Scientist: The target is a PadR N-terminal domain-containing transcription regulator from the Terrabacteria group: MEYCVLATIGDGEMYGLDIANGLQRRGLLTSEGTLYPLLARLRRNGLVKTSWRESSQGAPRRYYTLTESGQQSLAAFAEVWETFSASVTDTLNSTTGGTP

The starting design is an antibody Fv, numbered sequentially along each chain: VH: EVQLQQSGPELVQPGASVKISCKTSGYSFEIDSMHWVKQSHGKSLEWIGGILIESGKASYKQSFKDKATLTVDKSSSTAYMELNSLTSEDSAVYYCATEDGDYWGQGTLVTVSA VL: DILLTQSPAILSVSPGERVSFSCRASQSIGEHLHWFQQRINGSPRLLIEYIDVRASGIPSRFSGSGSGTDFTLTINSVESEDIADYYCQQVLTWSGTFGSGTKLEIK

Structure prediction before any mutation:
């Protein structure tokens, strides 16, 4: 789940609701109830940083961006995931290859 | 490591003004906003206002709009809160804090004597 | 405004006991709730953010739970250094509201 959040932010700067909507469109999040605790853990682990920006209502909003460590972590995951997902797919095909 | 160092205690007369400083050290350029909190003796914490460090734009709780003025000096990494027209109801400890609540100043006692 | 009601006002327990602090919001705040500790003559110290995420350096005996309007801070085994006031804060809005606090006494 954390890598899905990192990938959704990517190279951009995102308001928390936009992150939630991006995950929800991909079927990765059914509610906002788990996102903000996860974002807090990512921030404490140094993988994201936040900034406050003015809004038209005068009340600032909190935006999230990846740190350099966050970008490196995402890139490393993406490399491992390509190999791992291929192996899982191969294993599943071997298990289901004899069934109709 | 971020540290917030506030100016020392103030003993002032009714009707005077006081300006409290909050100097950041360590990772000061990573702090996007500074918040100010009032705590009267034996009472809970009350948010006064916050200031965006980069723009210098401040917003206030409605009850403090005519009482407090927030400013920032980026060159010295110091935020300020000025309290005007002091009354005994303004006697309190005042804190600066980062928006996350991770870092708090040590507090500044303001005593308004009759 | 969003009101936070903390109960009880005072908790008195023995070292090693499990203690729970209650915070109730007047309207749903989702997961936007933080917990703070304030020792006598000290500044507030962030314990837990966003319901259940411990701040840096906070011992594992502190945990949080809840959602929406009902939130709980728990100390699994109270230590003498935990004597303090405990506050919840809603962070859904920029002008976050604090609860009235619960005083923890150790006997």
């Amino acid at each position: 789940m954390e890598y899905c959040v990192l990938a959704t932010i990517g190279d951009g700067e995102m308001y928390g609701l936009d992150i939630a909507n991006g995950l929800q469109r991909r079927g990765l999040l059914t509610s906002e109830g788990t996102l903000y605790p996860l974002l807090a853990r990512l921030r404490r682990n140094g993988l994201v940083k936040t900034s406050w920006r003015e809004s038209s209502q005068g009340a600032p909003r909190r935006y999230y961006t990846l740190t350099e460590s966050g970008q490196q972590s995402l890139a490393a995951f993406a490399e491992v995931w390509e190999t791992f997902s291929a192996s899982v797919t191969d294993t599943l095909n071997s298990t289901t290859g004899g069934t109709p | 490591e971020v540290q917030l160092q506030q100016s020392g205690p103030e003993l002032v007369q009714p009707g005077a003004s006081v300006k409290i400083s909050c100097k950041t050290s360590g990772y000061s350029f990573e702090i996007d906003s500074m918040h100010w909190v009032k705590q009267s003796h034996g009472k809970s914490l009350e948010w006064i206002g916050g200031i965006l460090i980069e723009s210098g734009k401040a917003s206030y709780k409605q009850s403090f709009k005519d009482k407090a003025t927030l400013t920032v000096d980026k060159s010295s990494s110091t935020a300020y809160m000025e309290l005007n027209s002091l009354t005994s109801e303004d006697s309190a400890v005042y804190y600066c804090a980062t928006e996350d609540g991770d870092y708090w100043g040590q507090g500044t006692l303001v005593t308004v004597s009759a | 405004d969003i009101l936070l009601t903390q109960s009880p006002a005072i908790l008195s327990v023995s070292p090693g006991e499990r203690v729970s602090f209650s915070c109730r919001a007047s309207q749903s705040i989702g997961e936007h709730l933080h917990w703070f500790q304030q020792r006598i003559n000290g500044s507030p110290r962030l314990l837990i953010e966003y319901i259940d995420v411990r701040a840096s350096g906070i011992p594992s005996r502190f945990s949080g739970s809840g959602s929406g309007t009902d939130f709980t801070l728990t100390i699994n085994s109270v230590e003498s250094e935990d004597i303090a006031d405990y506050y919840c804060q809603q962070v859904l809005t920029w002008s976050g509201t604090f609860g009235s606090g619960t005083k923890l006494e150790i006997k």

How does it sit?

Colleague: The structures and binding outcomes here are all computed, not measured. The light chain lies on a target helix, with light-chain Tyr50 against target Tyr36, Pro37 and Ala40. Heavy-chain Asp100 and Asp102 and light-chain Glu49 form salt bridges among target Arg43, Arg44 and Arg62. Heavy-chain Leu52 and light-chain Trp94 cover target Trp52 and Pro60.

Scientist: Would asparagine in place of heavy-chain Asp32 make a stronger or a weaker candidate?

Colleague: Stronger, the prediction suggests. In CDR-H1, the aspartate hydrogen-bonds to the backbone of target Ser51. Asparagine bonds to the backbone of target Trp52 instead and rests against both residues. A neutral amide, able to donate as well as accept hydrogen bonds, may suit this strand better. This becomes the running best.

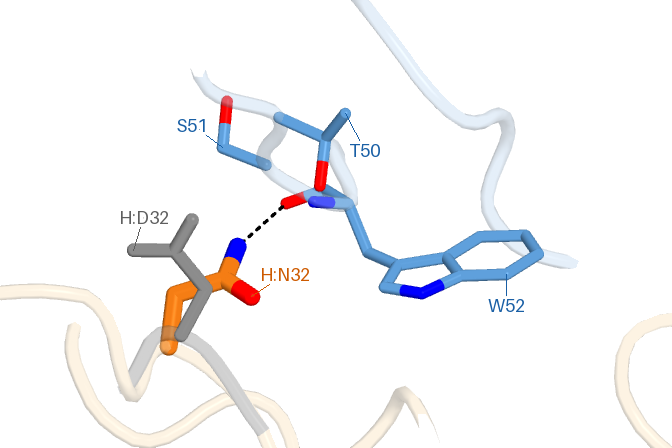
Asparagine in place of heavy-chain Asp32 near target Ser51 and Trp52, with the old side chain gray, the new one orange and target residues blue. In every panel, a dashed line is a polar contact in that particular model; the discussion ignores those that don't recur across predictions.

Scientist: Gain, loss or no change from tyrosine in place of heavy-chain Asn32, leucine in place of light-chain Glu49 and lysine in place of light-chain Arg54?

Colleague: A large predicted loss, with no reliable pose. Leucine cannot keep the framework glutamate's salt bridges to target Arg43 and Arg44, and tyrosine may crowd the strand, but the three effects cannot be separated.

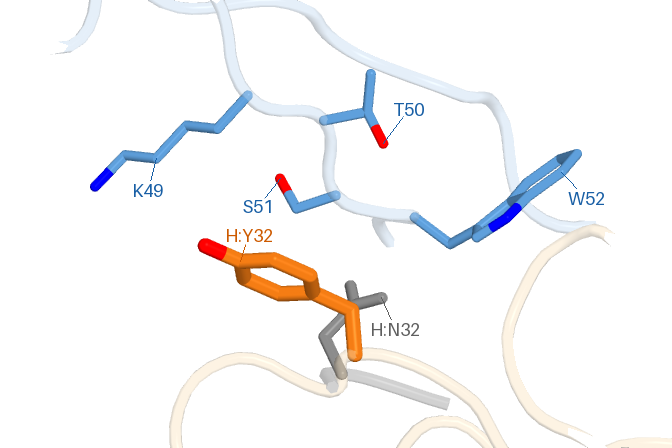
Tyrosine in place of heavy-chain Asn32, overlaid on the earlier pose near target Ser51 and Trp52.

Scientist: With isoleucine in place of heavy-chain Ser33 and glutamate in place of light-chain Asp52, is this a stronger binder than the running best, or a weaker one?

Colleague: A stronger one, as modelled, and both mutations carry forward. Isoleucine lies against target Trp52, which serine only grazes. The longer acid in CDR-L2 keeps the salt bridge to target Arg41 and also reaches Pro37. Either could contribute.

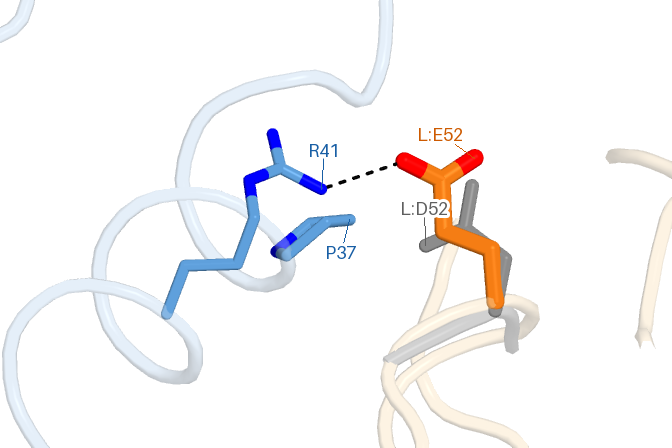
Glutamate in place of light-chain Asp52, with target Pro37 and Arg41.

Scientist: Does aspartate in place of heavy-chain Ser55, with asparagine in place of heavy-chain Asp102, help or hurt?

Colleague: It hurts predicted binding badly. The serine's hydrogen bond to target Glu54 disappears, and the new acid may be repelled there. In CDR-H3, neutral asparagine gives up the salt bridges to target Arg43 and Arg44. The pose shifts, and although new salt bridges form elsewhere, heavy-chain Asn32 loses its grip on the strand.

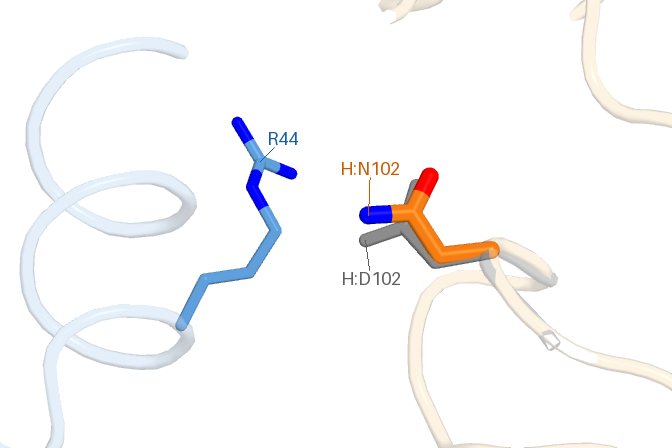
Asparagine in place of heavy-chain Asp102 near target Arg44, with the old binder overlaid on the new pose.

Scientist: Would you expect glycine in place of heavy-chain Ile33 to loosen the hold?

Colleague: No, the computed hold is about the same, although this position's contact with target Trp52 goes, along with some contacts nearby. That suggests the earlier gain owes more to light-chain Glu52. The running best keeps isoleucine.

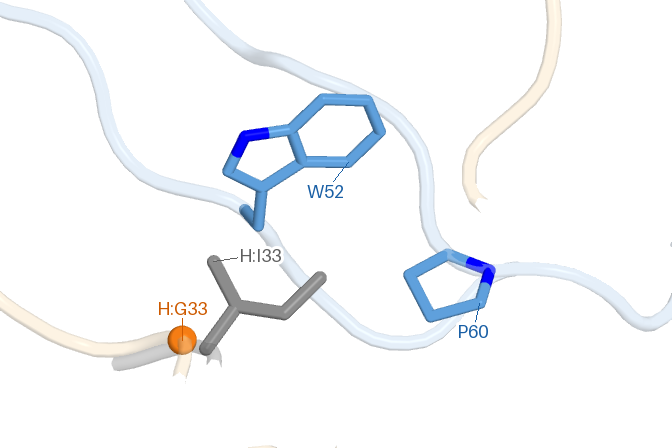
Glycine in place of heavy-chain Ile33, with target Trp52 and Pro60.

Scientist: Take proline in place of heavy-chain Ile33, alanine in place of heavy-chain Glu99 and valine in place of light-chain Gly96. A stronger or a weaker candidate?

Colleague: Stronger, by prediction, and all three join the running best. Proline stays against target Trp52. In CDR-H3, alanine trades a salt bridge to target Arg43 for contact with that same tryptophan, while heavy-chain Asp100 switches from target Arg62 to Arg43. The valine makes no lasting target contact. A less polar setting for the tryptophan may help, but no mutation is tested alone.

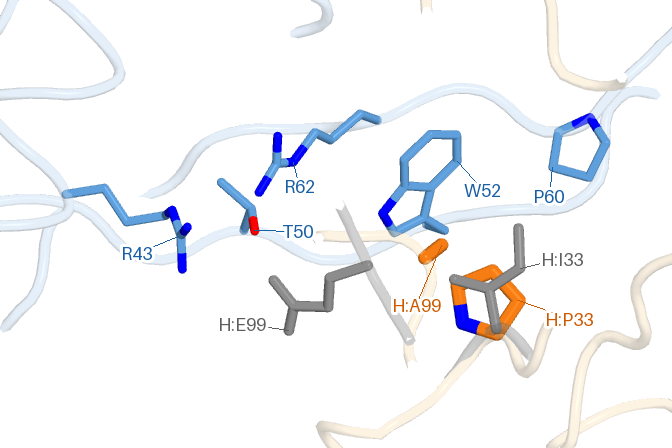
Proline and alanine in place of heavy-chain Ile33 and Glu99, with target Arg43, Trp52 and Arg62.

Scientist: Gain, loss or no change from glutamate in place of heavy-chain Ser55 and arginine in place of heavy-chain Asp102?

Colleague: A steep computed loss, and the binder cannot be placed with confidence. Both mutations plausibly set like charges together: glutamate where serine bonds to target Glu54, and arginine where aspartate pairs with target Arg43 and Arg44.

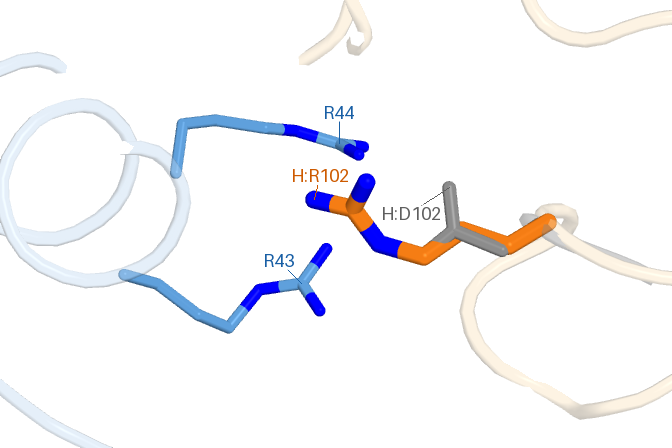
Arginine in place of heavy-chain Asp102, overlaid on the earlier pose near target Arg43 and Arg44.

Scientist: Which describes arginine in place of heavy-chain Pro33 with glutamine in place of light-chain Tyr50: a stronger binder or a weaker one?

Colleague: A far weaker one, in the prediction, with an uncertain pose. The tyrosine covers target Tyr36, Pro37 and Ala40 and hydrogen-bonds to Arg62, and glutamine probably cannot replace that broad ring. A long, charged arginine may also fit poorly beside target Trp52.

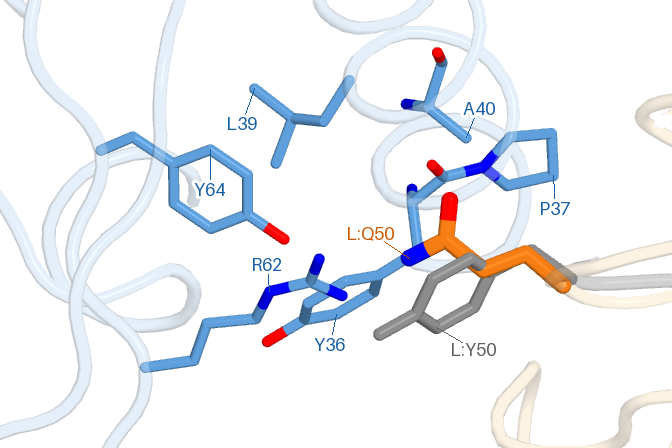
Glutamine in place of light-chain Tyr50, overlaid on the earlier pose near target Tyr36, Pro37, Ala40 and Arg62.

Scientist: Does asparagine in place of heavy-chain Lys57, with phenylalanine in place of light-chain Val53, help or hurt?

Colleague: It hurts modelled binding greatly. The CDR-L2 valine nestles against target Pro37, Ala40 and Arg41, whereas phenylalanine keeps only Pro37, and light-chain Glu49 loses its bridge to target Arg43. The ring may be too bulky for this helix face. The heavy-chain position only brushes target Glu54 either way, though its lost charge could matter.

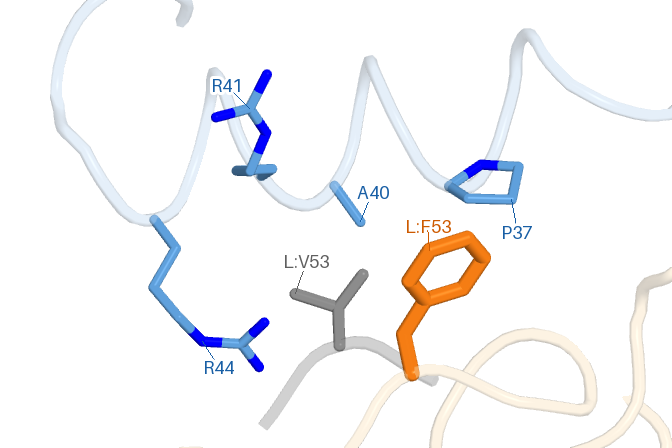
Phenylalanine in place of light-chain Val53, with target Pro37, Ala40 and Arg41.

Scientist: Would you expect a looser hold from threonine in place of heavy-chain Ala58, methionine in place of light-chain Glu31 and serine in place of light-chain Arg54?

Colleague: No, the predicted hold is essentially unchanged. In CDR-L1, methionine keeps contact with target Gly33 and Pro37, though not Tyr36, and the other two positions have little or no contact. The running best stays.

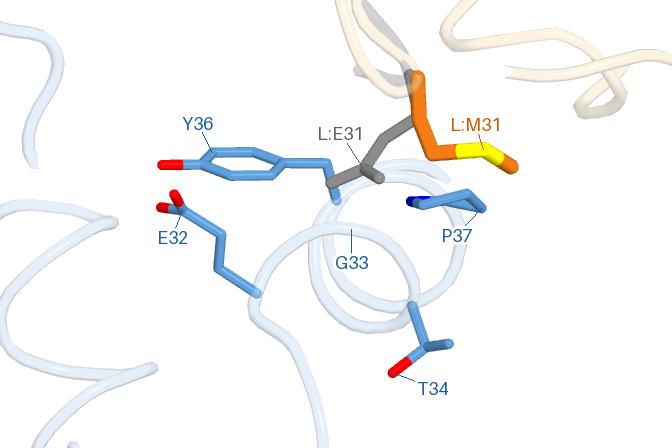
Methionine in place of light-chain Glu31, with target Gly33, Tyr36 and Pro37.

Scientist: Would isoleucine in place of heavy-chain Pro33 and alanine in place of light-chain Glu31 make a stronger or a weaker candidate?

Colleague: Neither; it seems equivalent in the model, and is set aside. Isoleucine meets target Pro60 as well as Trp52, but heavy-chain Leu52 and light-chain Trp94 lose some of their contact there. Alanine keeps only target Pro37. The effects may be small, or may cancel.

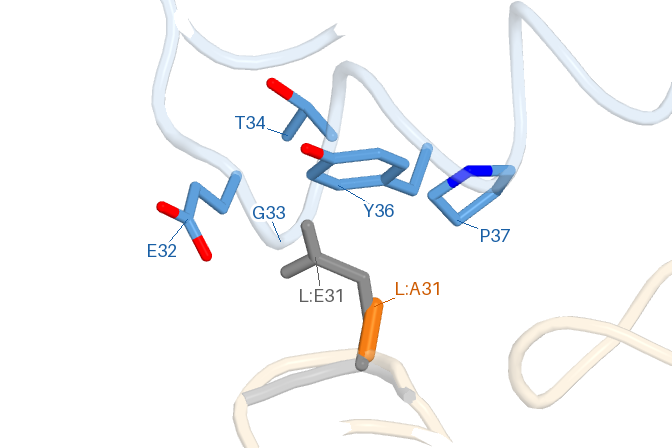
Alanine in place of light-chain Glu31, with target Gly33, Tyr36 and Pro37.

Scientist: Gain, loss or no change from serine in place of both heavy-chain Ile31 and light-chain Arg54?

Colleague: A predicted gain, and both are kept. The heavy-chain serine skims target Thr50, Ser51 and Trp52, where isoleucine has no stable contact, and the light-chain position still just grazes target Arg44. Light-chain Glu31 gains a hydrogen bond to the backbone of target Tyr36. These small changes do not clearly explain the result.

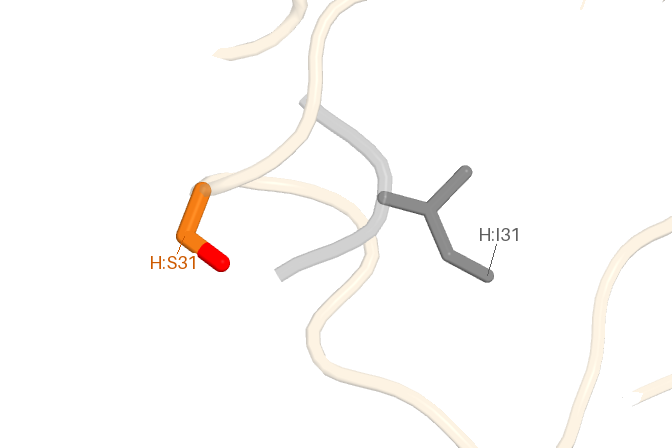
Serine in place of heavy-chain Ile31, with the old binder overlaid on the new pose.

Scientist: Consider arginine in place of heavy-chain Leu52, asparagine in place of light-chain Tyr50 and serine in place of light-chain Ala55. A stronger binder than the running best, or a weaker one?

Colleague: A much weaker one is predicted, and no dependable pose emerges. The CDR-H2 leucine covers target Trp52, Glu54 and Pro60, and the tyrosine covers the helix, so polar replacements probably disrupt both patches at once. The alanine hardly reaches the target, though its mutation cannot be ruled out.

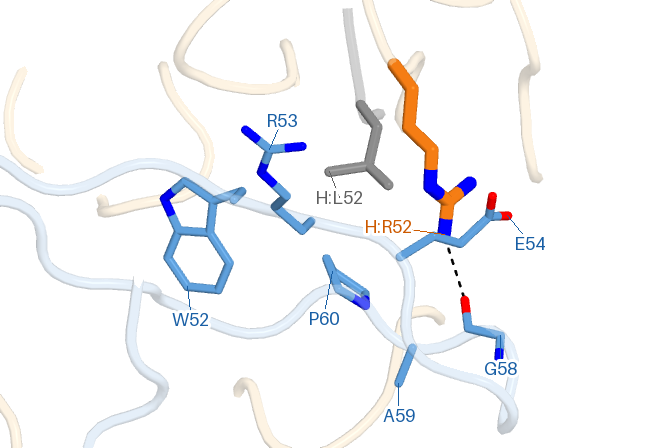
Arginine in place of heavy-chain Leu52, with target Trp52, Glu54 and Pro60.

Scientist: Does it help or hurt to put phenylalanine in place of heavy-chain Ser31, serine in place of light-chain Glu52 and tyrosine in place of light-chain Trp94?

Colleague: Neither, as computed, so the running best stands. In CDR-L3, tyrosine preserves the contacts with target Trp52, Ala59 and Pro60. Serine forfeits the bridge to target Arg41, while phenylalanine leans on target Ser51 and makes a backbone-to-backbone hydrogen bond with Trp52, perhaps compensating.

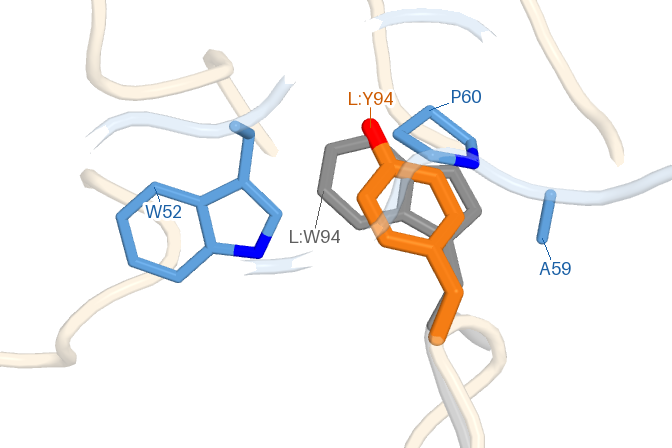
Tyrosine in place of light-chain Trp94, with target Trp52, Ala59 and Pro60.

Scientist: Would you expect tryptophan in place of heavy-chain Leu52 and leucine in place of light-chain Glu31 to loosen the hold?

Colleague: Yes, the predicted hold loosens sharply. Tryptophan keeps the old contacts and adds target Arg53. The light-chain leucine loses hydrogen bonds to the backbone of target Thr34 and Tyr36, and light-chain Tyr50 loses its bond to target Arg62. Since earlier candidates tolerate methionine or alanine in place of that glutamate, the tryptophan's bulk is a plausible cause, though unproven.

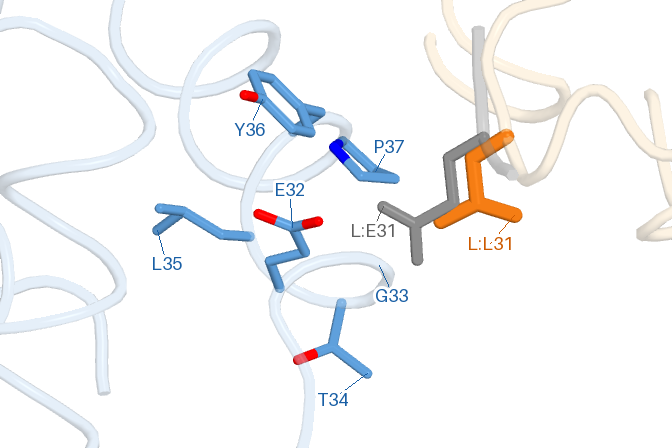
Leucine in place of light-chain Glu31, with target Gly33, Thr34, Tyr36 and Pro37.

Scientist: Which design is best overall?

Colleague: The one with heavy-chain Ser31, Asn32, Pro33 and Ala99 and light-chain Glu52, Ser54 and Val96. Its interface is modelled with confidence, and it is predicted to bind far better than the start: VH: EVQLQQSGPELVQPGASVKISCKTSGYSFESNPMHWVKQSHGKSLEWIGGILIESGKASYKQSFKDKATLTVDKSSSTAYMELNSLTSEDSAVYYCATADGDYWGQGTLVTVSA VL: DILLTQSPAILSVSPGERVSFSCRASQSIGEHLHWFQQRINGSPRLLIEYIEVSASGIPSRFSGSGSGTDFTLTINSVESEDIADYYCQQVLTWSVTFGSGTKLEIK

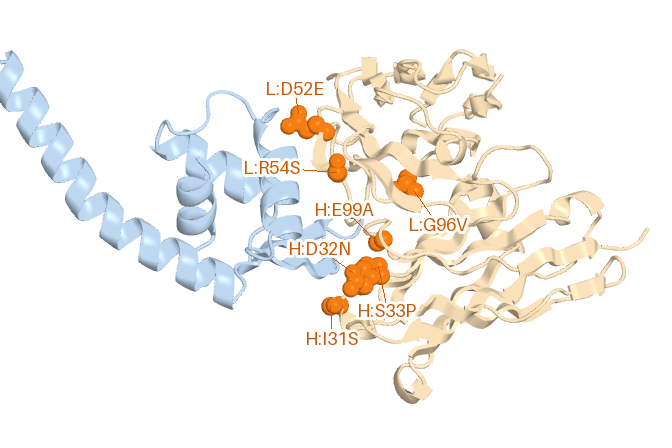
The final complex, with the target pale blue, the binder pale orange and side chains that differ from the start as orange spheres.

Scientist: What does this target want from a binder?

Colleague: The predictions favor acids facing the arginines on its helix: heavy-chain Asp100 and Asp102 and light-chain Glu49 around target Arg43 and Arg44, and light-chain Glu52 at target Arg41. The rest of that face suits an aromatic ring at light-chain Tyr50 and a compact hydrophobic side chain at light-chain Val53.

Around target Trp52 and Pro60, they favor the medium-sized, nonpolar heavy-chain Leu52, the small heavy-chain Ala99 and an aromatic at light-chain position 94, with neutral heavy-chain Asn32 near the strand. Heavy-chain position 33 accepts several uncharged residues.

They argue against removing or reversing the charge of heavy-chain Asp102 or light-chain Glu49, putting an acid opposite target Glu54, bringing arginine beside target Trp52, dropping the ring of light-chain Tyr50, or enlarging heavy-chain Leu52 or light-chain Val53. Most of these preferences are inferred from mutations made together, so each alone is less certain than the overall pattern.